Design review: a nanobody against the AusA carrier domain

The target is the carrier domain of the non-reducing polyketide synthase AusA from Penicillium brasilianum. Carrier domains hold the growing chain as it is passed between a synthase's catalytic sites.

Target sequence: SSNGDDLRTVQAMLSELLGIPTSEIPASASLADVGVDSLMNTEVLSEIKNRFQVVITKSELTAIEDVGALVQRIFPGR

The binder is a nanobody of 121 residues, a single antibody domain that meets its target mainly through three loops, CDR1, CDR2 and CDR3. Numbering is sequential along each chain.

Starting binder: QVQLQESGGGLVQAGGSLRLSCAASGRITRFYQMGWYRQAPGKERELVATIRIGGSTNYADSVRGRFTIARDNAKNTVYLQMNSLNPEDTAVYYCNALRYEYRDGTVDDYWGQGTQVTVSS

The two are predicted to dock like this:
């Protein structure tokens, strides 16, 4: 996939989980600011595993600064 | 399946302050916008203040500088600090929460039952 396609894919997942429009989820948005916090971590990690077959630990997720960094973790080699 | 519960309303003298709270409970735990509307008898419901999940706020002109909205995303709770109240602020205040549904592009809205604020002179 292209970098733009990868971003859009992660944005769609987050929009479905968090109930926010994708326009509120730019690559530069912090995960905390869009609502990915300790209450959501398990659900987000489970969805990443189910959709992308990528296992991310809770420690890794809390260290990821923004949506763009999450995209790179899910789709590395960019 | 979402319930919005307001608290903190009451009777206050002009010049006074009140702090309203609204907690969301139920199966839906995230809302991209929460806020407050008010309705005085015989008038249409009007916007008071909103806050986005990222912290961006919007205020009606009539309350700007006197009211402050804040939210605690972890608790799904929104607060309205109301200072320098005057009799024209008398109204039922309603909590509102918005959720975007990605699958069909619609916005679902949820409303509380309202809490009365009465400002006496």
């Amino acid at each position: 996939s292209s970098n733009g396609d990868d971003l859009r894919t992660v944005q769609a997942m987050l929009s479905e989980l968090l109930g926010i429009p994708t326009s509120e989820i730019p690559a530069s948005a912090s995960l905390a600011d869009v609502g990915v916090d300790s209450l959501m971590n398990t659900e987000v990690l489970s969805e990443i595993k189910n959709r992308f077959q990528v296992v991310i630990t809770k420690s890794e997720l809390t260290a990821i600064e923004d949506v763009g960094a999450l995209v790179q973790r899910i789709f590395p080699g960019r | 399946q979402v319930q919005l519960q307001e608290s903190g309303g009451g009777l206050v003298q002009a010049g006074g302050s009140l702090r309203l709270s609204c907690a969301a409970s139920g199966r839906i735990t995230r809302f991209y916008q929460m806020g407050w509307y008010r309705q005085a008898p015989g008038k249409e419901r009007e916007l008071v203040a909103t806050i986005r999940i990222g912290g961006s706020t919007n205020y009606a002109d009539s309350v700007r500088g006197r009211f402050t909205i804040a939210r605690d995303n972890a608790k799904n709770t929104v607060y309205l600090q109301m200072n320098s109240l005057n009799p024209e602020d008398t109204a039922v205040y309603y909590c509102n929460a918005l959720r975007y549904e990605y699958r069909d592009g619609t916005v679902d809205d949820y409303w509380g039952q309202g809490t009365q604020v009465t400002v006496s002179s």

All structures and binding outcomes below come from computation; nothing has been measured, and whether any of these designs binds in reality is unknown.

In the starting model, the binder's CDR3 does much of the work. Arg99 hydrogen-bonds through its side chain to the backbone of the target's Glu16 and packs against Gly19. Tyr100 pairs backbone to backbone with Gly19 and lays its side chain on Ile20 and Pro21, while Tyr102 covers Ala12, Ser15, Glu16 and Thr22. In CDR1, Arg30 forms a salt bridge with the target's Asp37, hydrogen-bonds to the backbone of Gly35 and packs on Leu18 and Met40; Tyr32 rests on Ile20 and Pro21. In CDR2, Arg52 forms a salt bridge with Glu24, and Ile53 sits against Val34. Each step below is compared with the parent, the best design so far.

Step 1. If p.Arg30Trp + p.Tyr100Phe is introduced into the binder, binding to the target is predicted to weaken. The parent stays. Arg30 in CDR1 gives up its salt bridge to the target's Asp37, probably because Trp carries no charge. Phe100 in CDR3 keeps an aromatic ring, but the model does not settle where either new side chain sits. The two changes are not separated, so neither can be blamed alone.

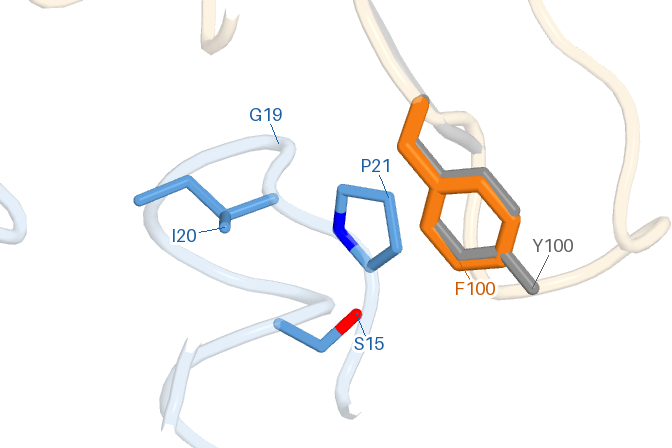
Close-up of p.Tyr100Phe, with the old side chain in gray, the new one in orange and the target's Ser15, Gly19, Ile20 and Pro21 in blue. Only one of the repeated predictions is pictured each time, with dashes for its possible hydrogen bonds; the discussion ignores those that don't recur across predictions.

Step 2. If this binder is edited by p.Glu101Tyr, it is expected to bind the target less strongly. The parent is kept. Glu101 lies in CDR3 between two residues that touch the target, yet has no lasting contact of its own. Tyr101 has no dependable position in the model either. The change swaps a small negative charge for a large aromatic ring, but the contacts do not show why that costs binding.

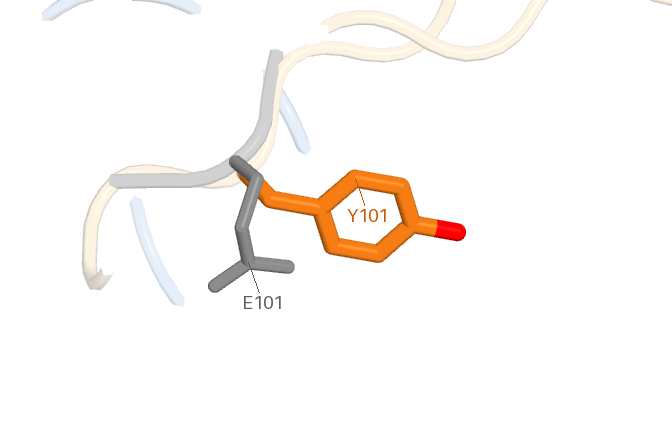
Close-up of p.Glu101Tyr, where no target residue lies close enough to be drawn.

Step 3. Carrying p.Arg30Tyr + p.Arg99Tyr, the binder is predicted to bind worse than the parent, which therefore remains. Arg30 had joined the target's Asp37 and the backbone of Gly35; Arg99 had held the backbone of Glu16 and packed on Gly19. Neither Tyr finds a trustworthy place. The likely reason is the loss of two positive charges beside a target surface that carries acidic residues, though the share of each change is unknown.

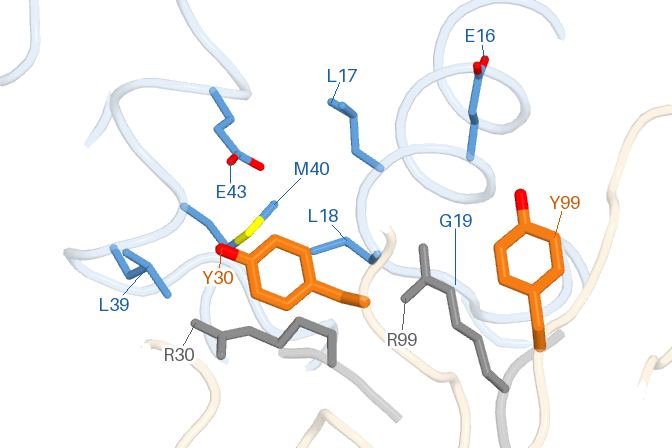
Close-up of p.Arg30Tyr and p.Arg99Tyr, with the target's Glu16, Leu17, Leu18, Gly19, Leu39, Met40 and Glu43.

Step 4. So here's the deal with the p.Arg52Asn + p.Ile53Arg + p.Arg99His variant: it is predicted to bind the target worse, and the parent stands. Two of the changes are in CDR2, where Arg52 paired with the target's Glu24 and Ile53 packed on Val34; the third removes Arg99 from Glu16 and Gly19. None of the replacements is placed with confidence. Asn52 is uncharged, so it cannot replace the salt bridge, which may be part of the loss. The three effects remain mixed.

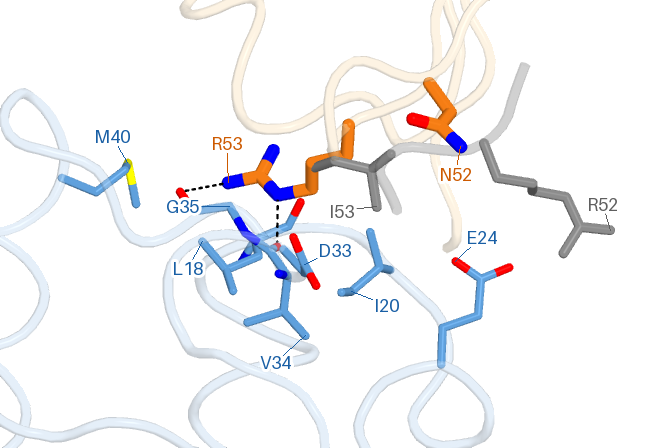
Close-up of p.Arg52Asn and p.Ile53Arg, with the target's Leu18, Ile20, Glu24, Asp33, Val34, Gly35 and Met40.

Step 5. If p.Arg103Lys is introduced into the binder, binding to the target is predicted to stay about the same. The parent is left unchanged. Arg103, late in CDR3, has no steady contact with the target, and Lys103 only grazes Glu16. Both side chains are long and positively charged, which probably explains why so little changes.

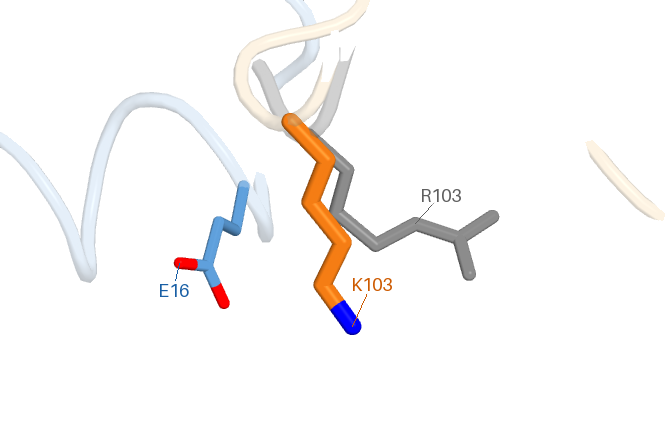
Close-up of p.Arg103Lys, with the target's Glu16.

Step 6. If this binder is edited by p.Tyr32Phe + p.Arg103Lys + p.Val107Phe, it is predicted to bind the target far more strongly. All three changes carry forward into a new parent. Phe32 keeps the contacts of Tyr32 with the target's Ile20 and Pro21 and adds Glu24. Phe107, in CDR3, packs on Pro21, where Val107 had no steady contact, and Tyr100 now also packs on Gly19. More nonpolar aromatic surface against Ile20 and Pro21 is the likely reason. Lys103 alone made little difference, so the gain probably lies with Phe32, Phe107 or both.

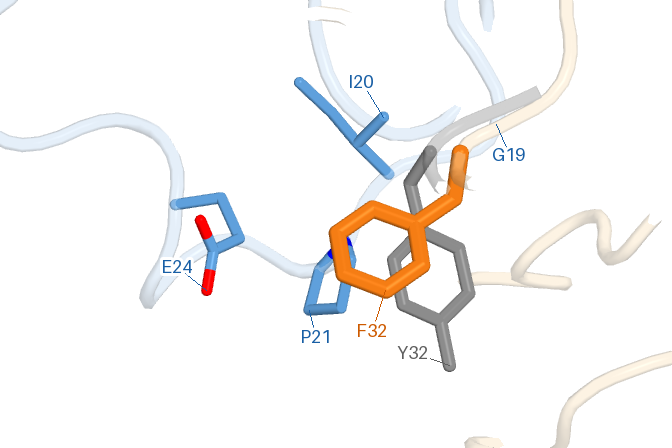
Close-up of p.Tyr32Phe, with the target's Gly19, Ile20, Pro21 and Glu24.

Step 7. Carrying p.Ile53Thr + p.Tyr100Val + p.Phe107Val, the binder is predicted to bind far worse than the parent, which is retained. In that parent, Ile53 packs on the target's Ile20, Val34 and Gly35, Tyr100 covers Gly19, Ile20 and Pro21, and Phe107 sits on Pro21. All three replacements are smaller, and the model cannot place any of them reliably. Lost packing surface is a reasonable inference, but the blame cannot be divided.

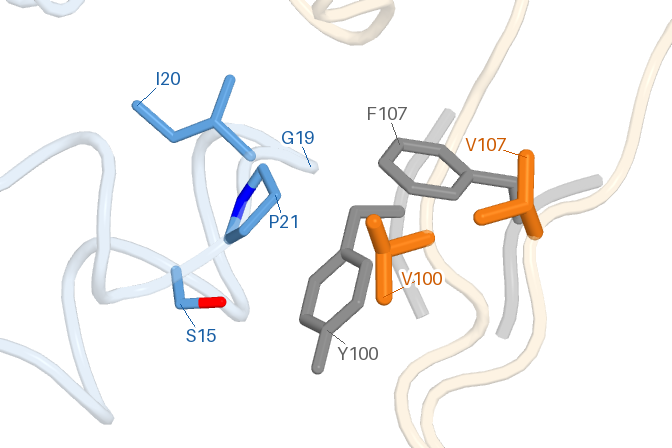
Close-up of p.Tyr100Val and p.Phe107Val, the variant laid onto the earlier design's pose, with the target's Ser15, Gly19, Ile20 and Pro21.

Step 8. So here's the deal with the p.Arg99Asn variant: it is predicted to bind the target far worse. The parent does not change. This is a single change, so the loss belongs to position 99. Arg99 hydrogen-bonds to the backbone of the target's Glu16 and packs on Gly19; Asn99 has no clear position. Asn is polar but shorter and uncharged, and probably cannot do the same job.

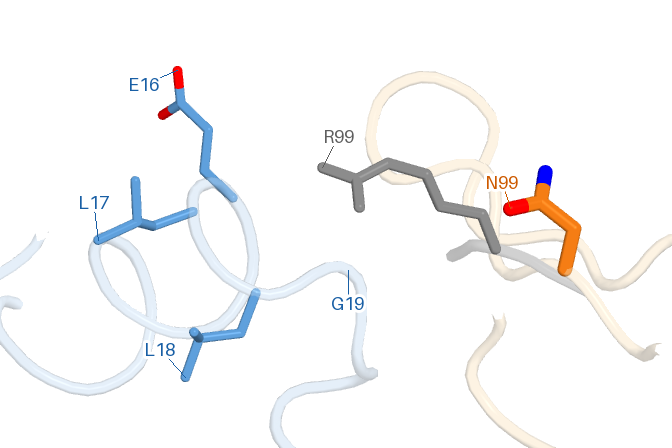
Close-up of p.Arg99Asn, with the target's Glu16, Leu17, Leu18 and Gly19.

Step 9. If p.Ile53Phe is introduced into the binder, binding to the target is predicted to improve. Phe53 carries forward in a new parent. In CDR2, Ile53 packed on the target's Ile20, Val34 and Gly35; Phe53 keeps Ile20 and Val34, gives up Gly35 and reaches Glu24. Tyr100 loses its packing on Gly19, which evidently does not cancel the gain. The larger nonpolar ring probably suits this patch better, and here the credit goes to one change.

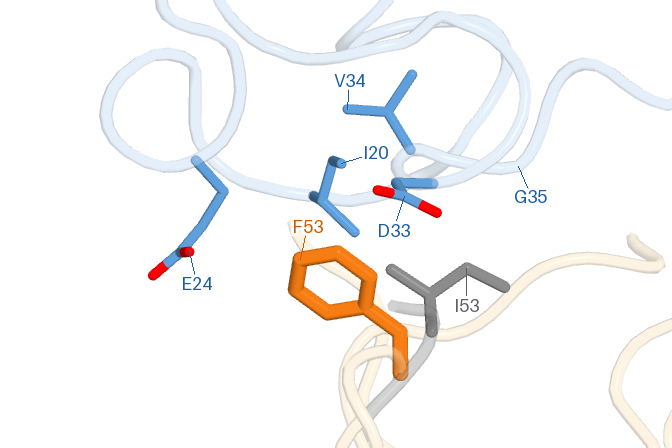
Close-up of p.Ile53Phe, with the target's Ile20, Glu24, Asp33, Val34 and Gly35.

Step 10. If this binder is edited by p.Phe32Tyr + p.Phe53Ile, it is predicted to bind the target less strongly. The parent holds. Tyr32 keeps its packing on the target's Ile20, Pro21 and Glu24 and even gains a hydrogen bond to Glu24. Ile53, however, now packs only on Gly35. Given step 9, the smaller side chain at 53 probably accounts for at least part of the loss; the effect of Tyr32 is not isolated.

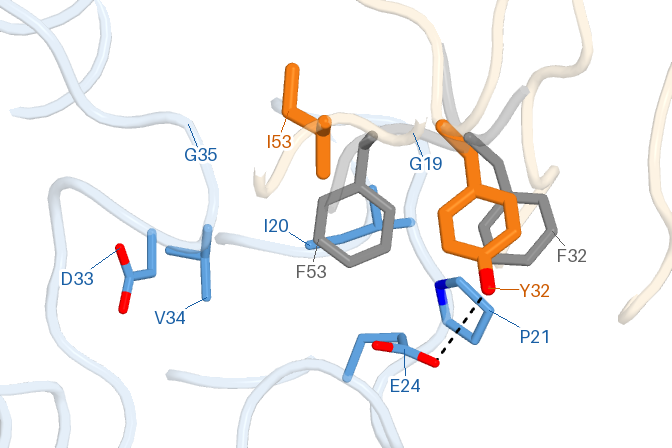
Close-up of p.Phe32Tyr and p.Phe53Ile, with the target's Gly19, Ile20, Pro21, Glu24, Asp33, Val34 and Gly35.

Step 11. Carrying p.Arg99Tyr, the binder is predicted to bind far worse than the parent, so Arg99 is kept. This tests alone a change that came with another in step 3. Arg99's bond to the backbone of the target's Glu16 and its packing on Gly19 can no longer be relied on, and Tyr99 has no firm position. Tyr is large but uncharged, which suggests that size alone does not suffice here.

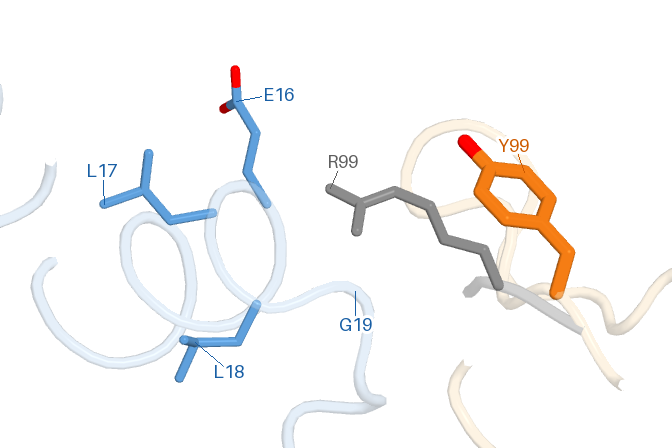
Close-up of p.Arg99Tyr, with the target's Glu16, Leu17, Leu18 and Gly19.

Step 12. So here's the deal with the p.Thr29Phe variant: it is predicted to bind the target far worse. The parent remains. Thr29, in CDR1, has no steady contact, and Phe29 makes only a faint one with the target's Leu17. Elsewhere, Arg52 gains a salt bridge with Glu24, but neighboring Arg30 no longer packs on Met40. The bulky ring may disturb Arg30, though these shifts hardly account for so large a drop.

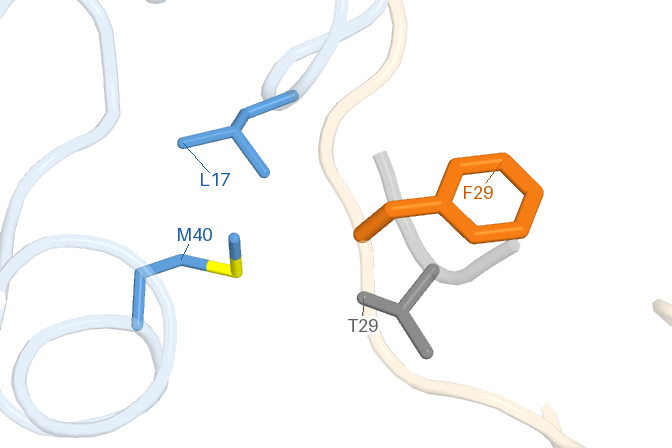
Close-up of p.Thr29Phe, with the target's Leu17 and Met40.

Step 13. If p.Arg30Lys + p.Arg99Ile is introduced into the binder, binding to the target is predicted to weaken greatly. Neither change is adopted. Lys30 keeps the positive charge that Arg30 used with the target's Asp37, but Ile99 is nonpolar and cannot replace Arg99's hydrogen bond to the backbone of Glu16. That probably contributes, since other replacements at 99 fail alone. Both new side chains are poorly defined, and Lys30 is not tested by itself.

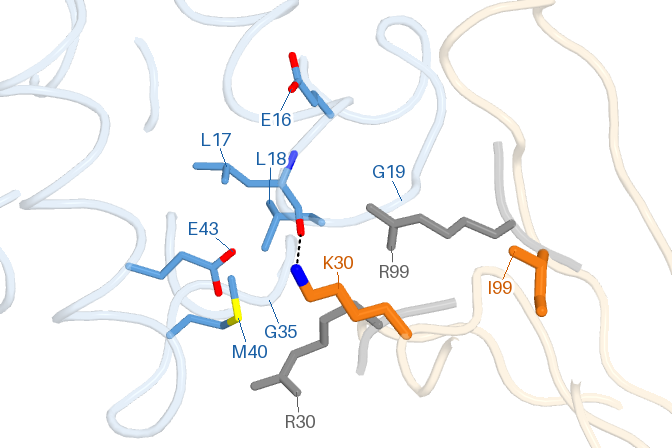
Close-up of p.Arg30Lys and p.Arg99Ile, with the target's Glu16, Leu17, Leu18, Gly19, Gly35, Met40 and Glu43.

Step 14. If this binder is edited by p.Phe53Tyr + p.Arg99Lys + p.Tyr100Ser, it is predicted to bind the target far less strongly. The parent is unchanged. Phe53 had packed on the target's Ile20, Glu24 and Val34, Arg99 had held Glu16 and Gly19, and Tyr100 had covered Ile20 and Pro21. No replacement settles into a dependable pose. Ser100 is far too small to cover what Tyr100 did, a probable part of the loss, but the three changes cannot be told apart.

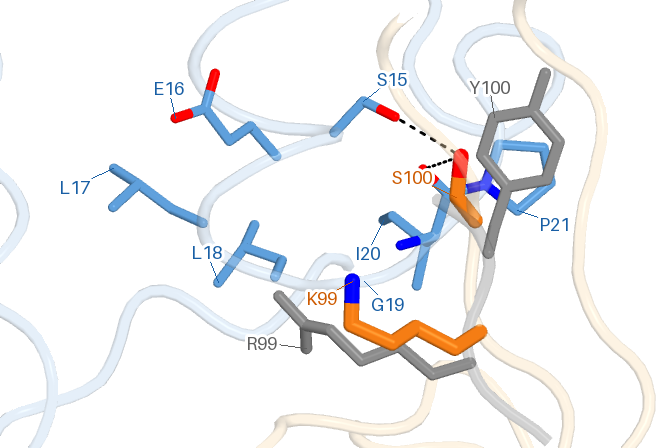
Close-up of p.Arg99Lys and p.Tyr100Ser, with the target's Ser15, Glu16, Leu17, Leu18, Gly19, Ile20 and Pro21.

Step 15. Carrying p.Phe53Ile + p.Tyr100Met, the binder is predicted to bind far worse than the parent, which stays in place. Both changes remove an aromatic ring from the area around the target's Ile20, and neither new side chain is placed with confidence. Met100 is long and nonpolar, so the loss of aromatic character may matter. Ile53 was already the weaker choice in step 9, so Met100 cannot take all the blame.

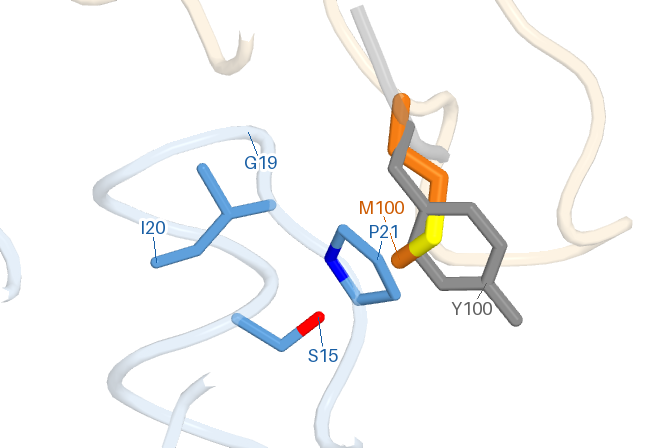
Close-up of p.Tyr100Met, with the target's Ser15, Gly19, Ile20 and Pro21.

Step 16. So here's the deal with the p.Tyr100Ile variant: it is predicted to bind the target far worse, and Tyr100 stays. As a single change, this ties the loss to position 100. Tyr100 pairs with the target's Gly19 through its backbone and packs its side chain on Ile20 and Pro21; Ile100 has no reliable placement. Ile is nonpolar but lacks the broad ring, which is probably what this spot needs.

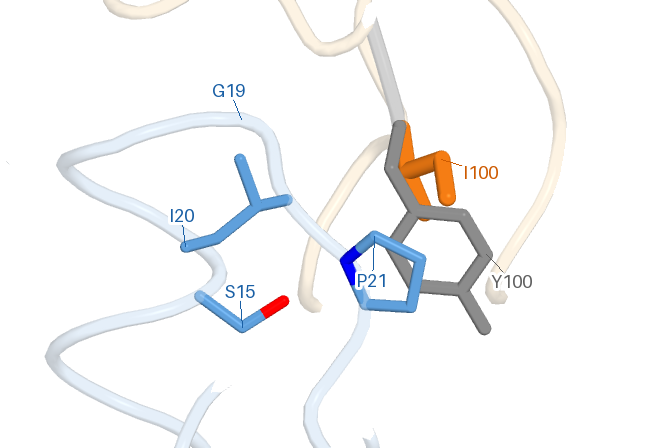
Close-up of p.Tyr100Ile, the variant laid onto the earlier design's pose, with the target's Ser15, Gly19, Ile20 and Pro21.

Step 17. If p.Arg99Ser is introduced into the binder, binding to the target is predicted to weaken greatly. The parent keeps Arg99. Ser99 is polar but short and uncharged, and the model gives it no certain position. It probably cannot reach what Arg99 holds, the backbone of the target's Glu16 and the surface of Gly19.

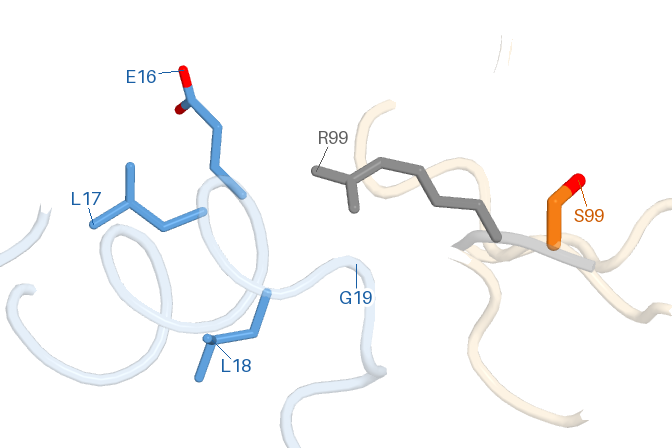
Close-up of p.Arg99Ser, with the target's Glu16, Leu17, Leu18 and Gly19.

Step 18. If this binder is edited by p.Arg52Lys + p.Gly54Ser, it is predicted to bind the target more strongly. Both changes carry forward into a new parent. They flank Phe53 in CDR2, yet neither position has a steady contact with the target before or after. Lys52 preserves the positive charge, and Ser54 adds a small polar side chain. The contacts do not explain the gain, and the pair is not separated.

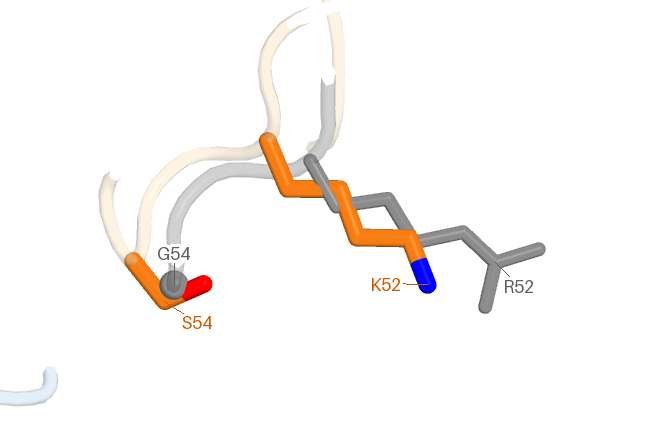
Close-up of p.Arg52Lys and p.Gly54Ser, where no target residue lies close enough to be drawn.

Step 19. Carrying p.Phe32His + p.Tyr102Lys + p.Phe107Tyr, the binder is predicted to bind far worse than the parent, and none of the changes is kept. His32 still packs on the target's Ile20, Pro21 and Glu24, and Lys102 still lies along Ala12, Ser15, Glu16 and Thr22. Tyr107 makes only marginal contact with Pro21. All three side chains are more polar than those they replace, which may weaken the packing, but the contacts explain only part of so large a loss.

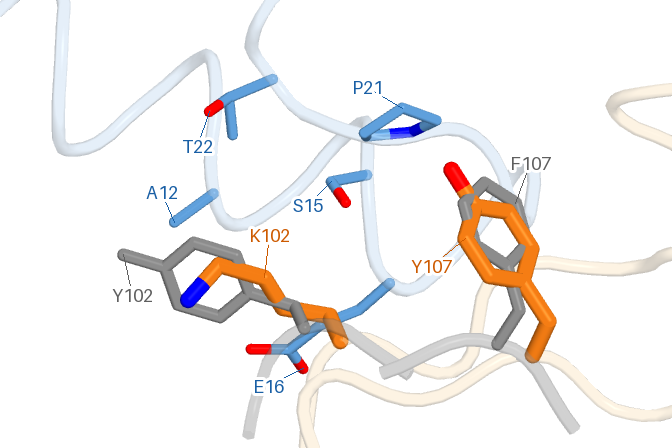
Close-up of p.Tyr102Lys and p.Phe107Tyr, with the target's Ala12, Ser15, Glu16, Pro21 and Thr22.

The best design overall is the one from step 18. It differs from the start by p.Tyr32Phe + p.Arg52Lys + p.Ile53Phe + p.Gly54Ser + p.Arg103Lys + p.Val107Phe, and its predicted binding is far stronger.

Final binder: QVQLQESGGGLVQAGGSLRLSCAASGRITRFFQMGWYRQAPGKERELVATIKFSGSTNYADSVRGRFTIARDNAKNTVYLQMNSLNPEDTAVYYCNALRYEYKDGTFDDYWGQGTQVTVSS

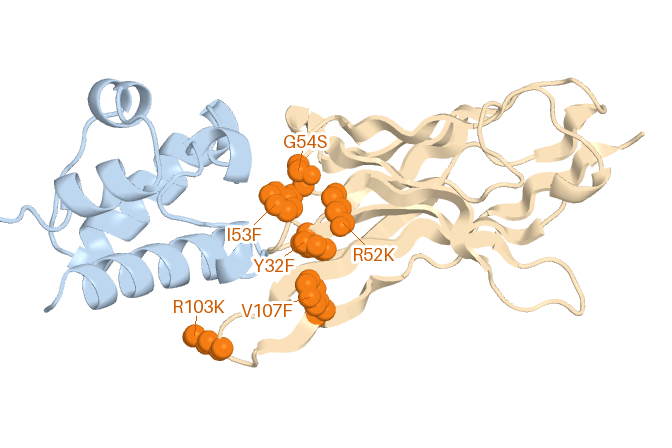
The whole final complex, with the target in pale blue, the binder in pale orange and the side chains that differ from the start as orange spheres.

What this target wants from a binder, as far as the predictions go, is a firm polar anchor beside a broad aromatic cover. Position 99 is the clearest anchor: the predictions favor Arg, facing the backbone of the target's Glu16, and Asn, Tyr and Ser each fail there alone. Position 100 favors Tyr over Ile, and its other replacements fall only in company. Around the target's Ile20, Pro21, Glu24 and Val34, Phe at 53 is supported by a single change, while Phe at 32 and 107 shares its credit. Arg30, near Asp37 and Gly35, and Tyr102, along Ala12 to Thr22, look valuable from their contacts, but neither is tested alone. Lys52 with Ser54 is favored as a pair, for reasons the contacts do not show. The predictions advise against short or uncharged side chains at 99, the loss of the aromatic ring at 100, and bulky aromatics at 29 or 101, where the parent residues have no steady contact with the target.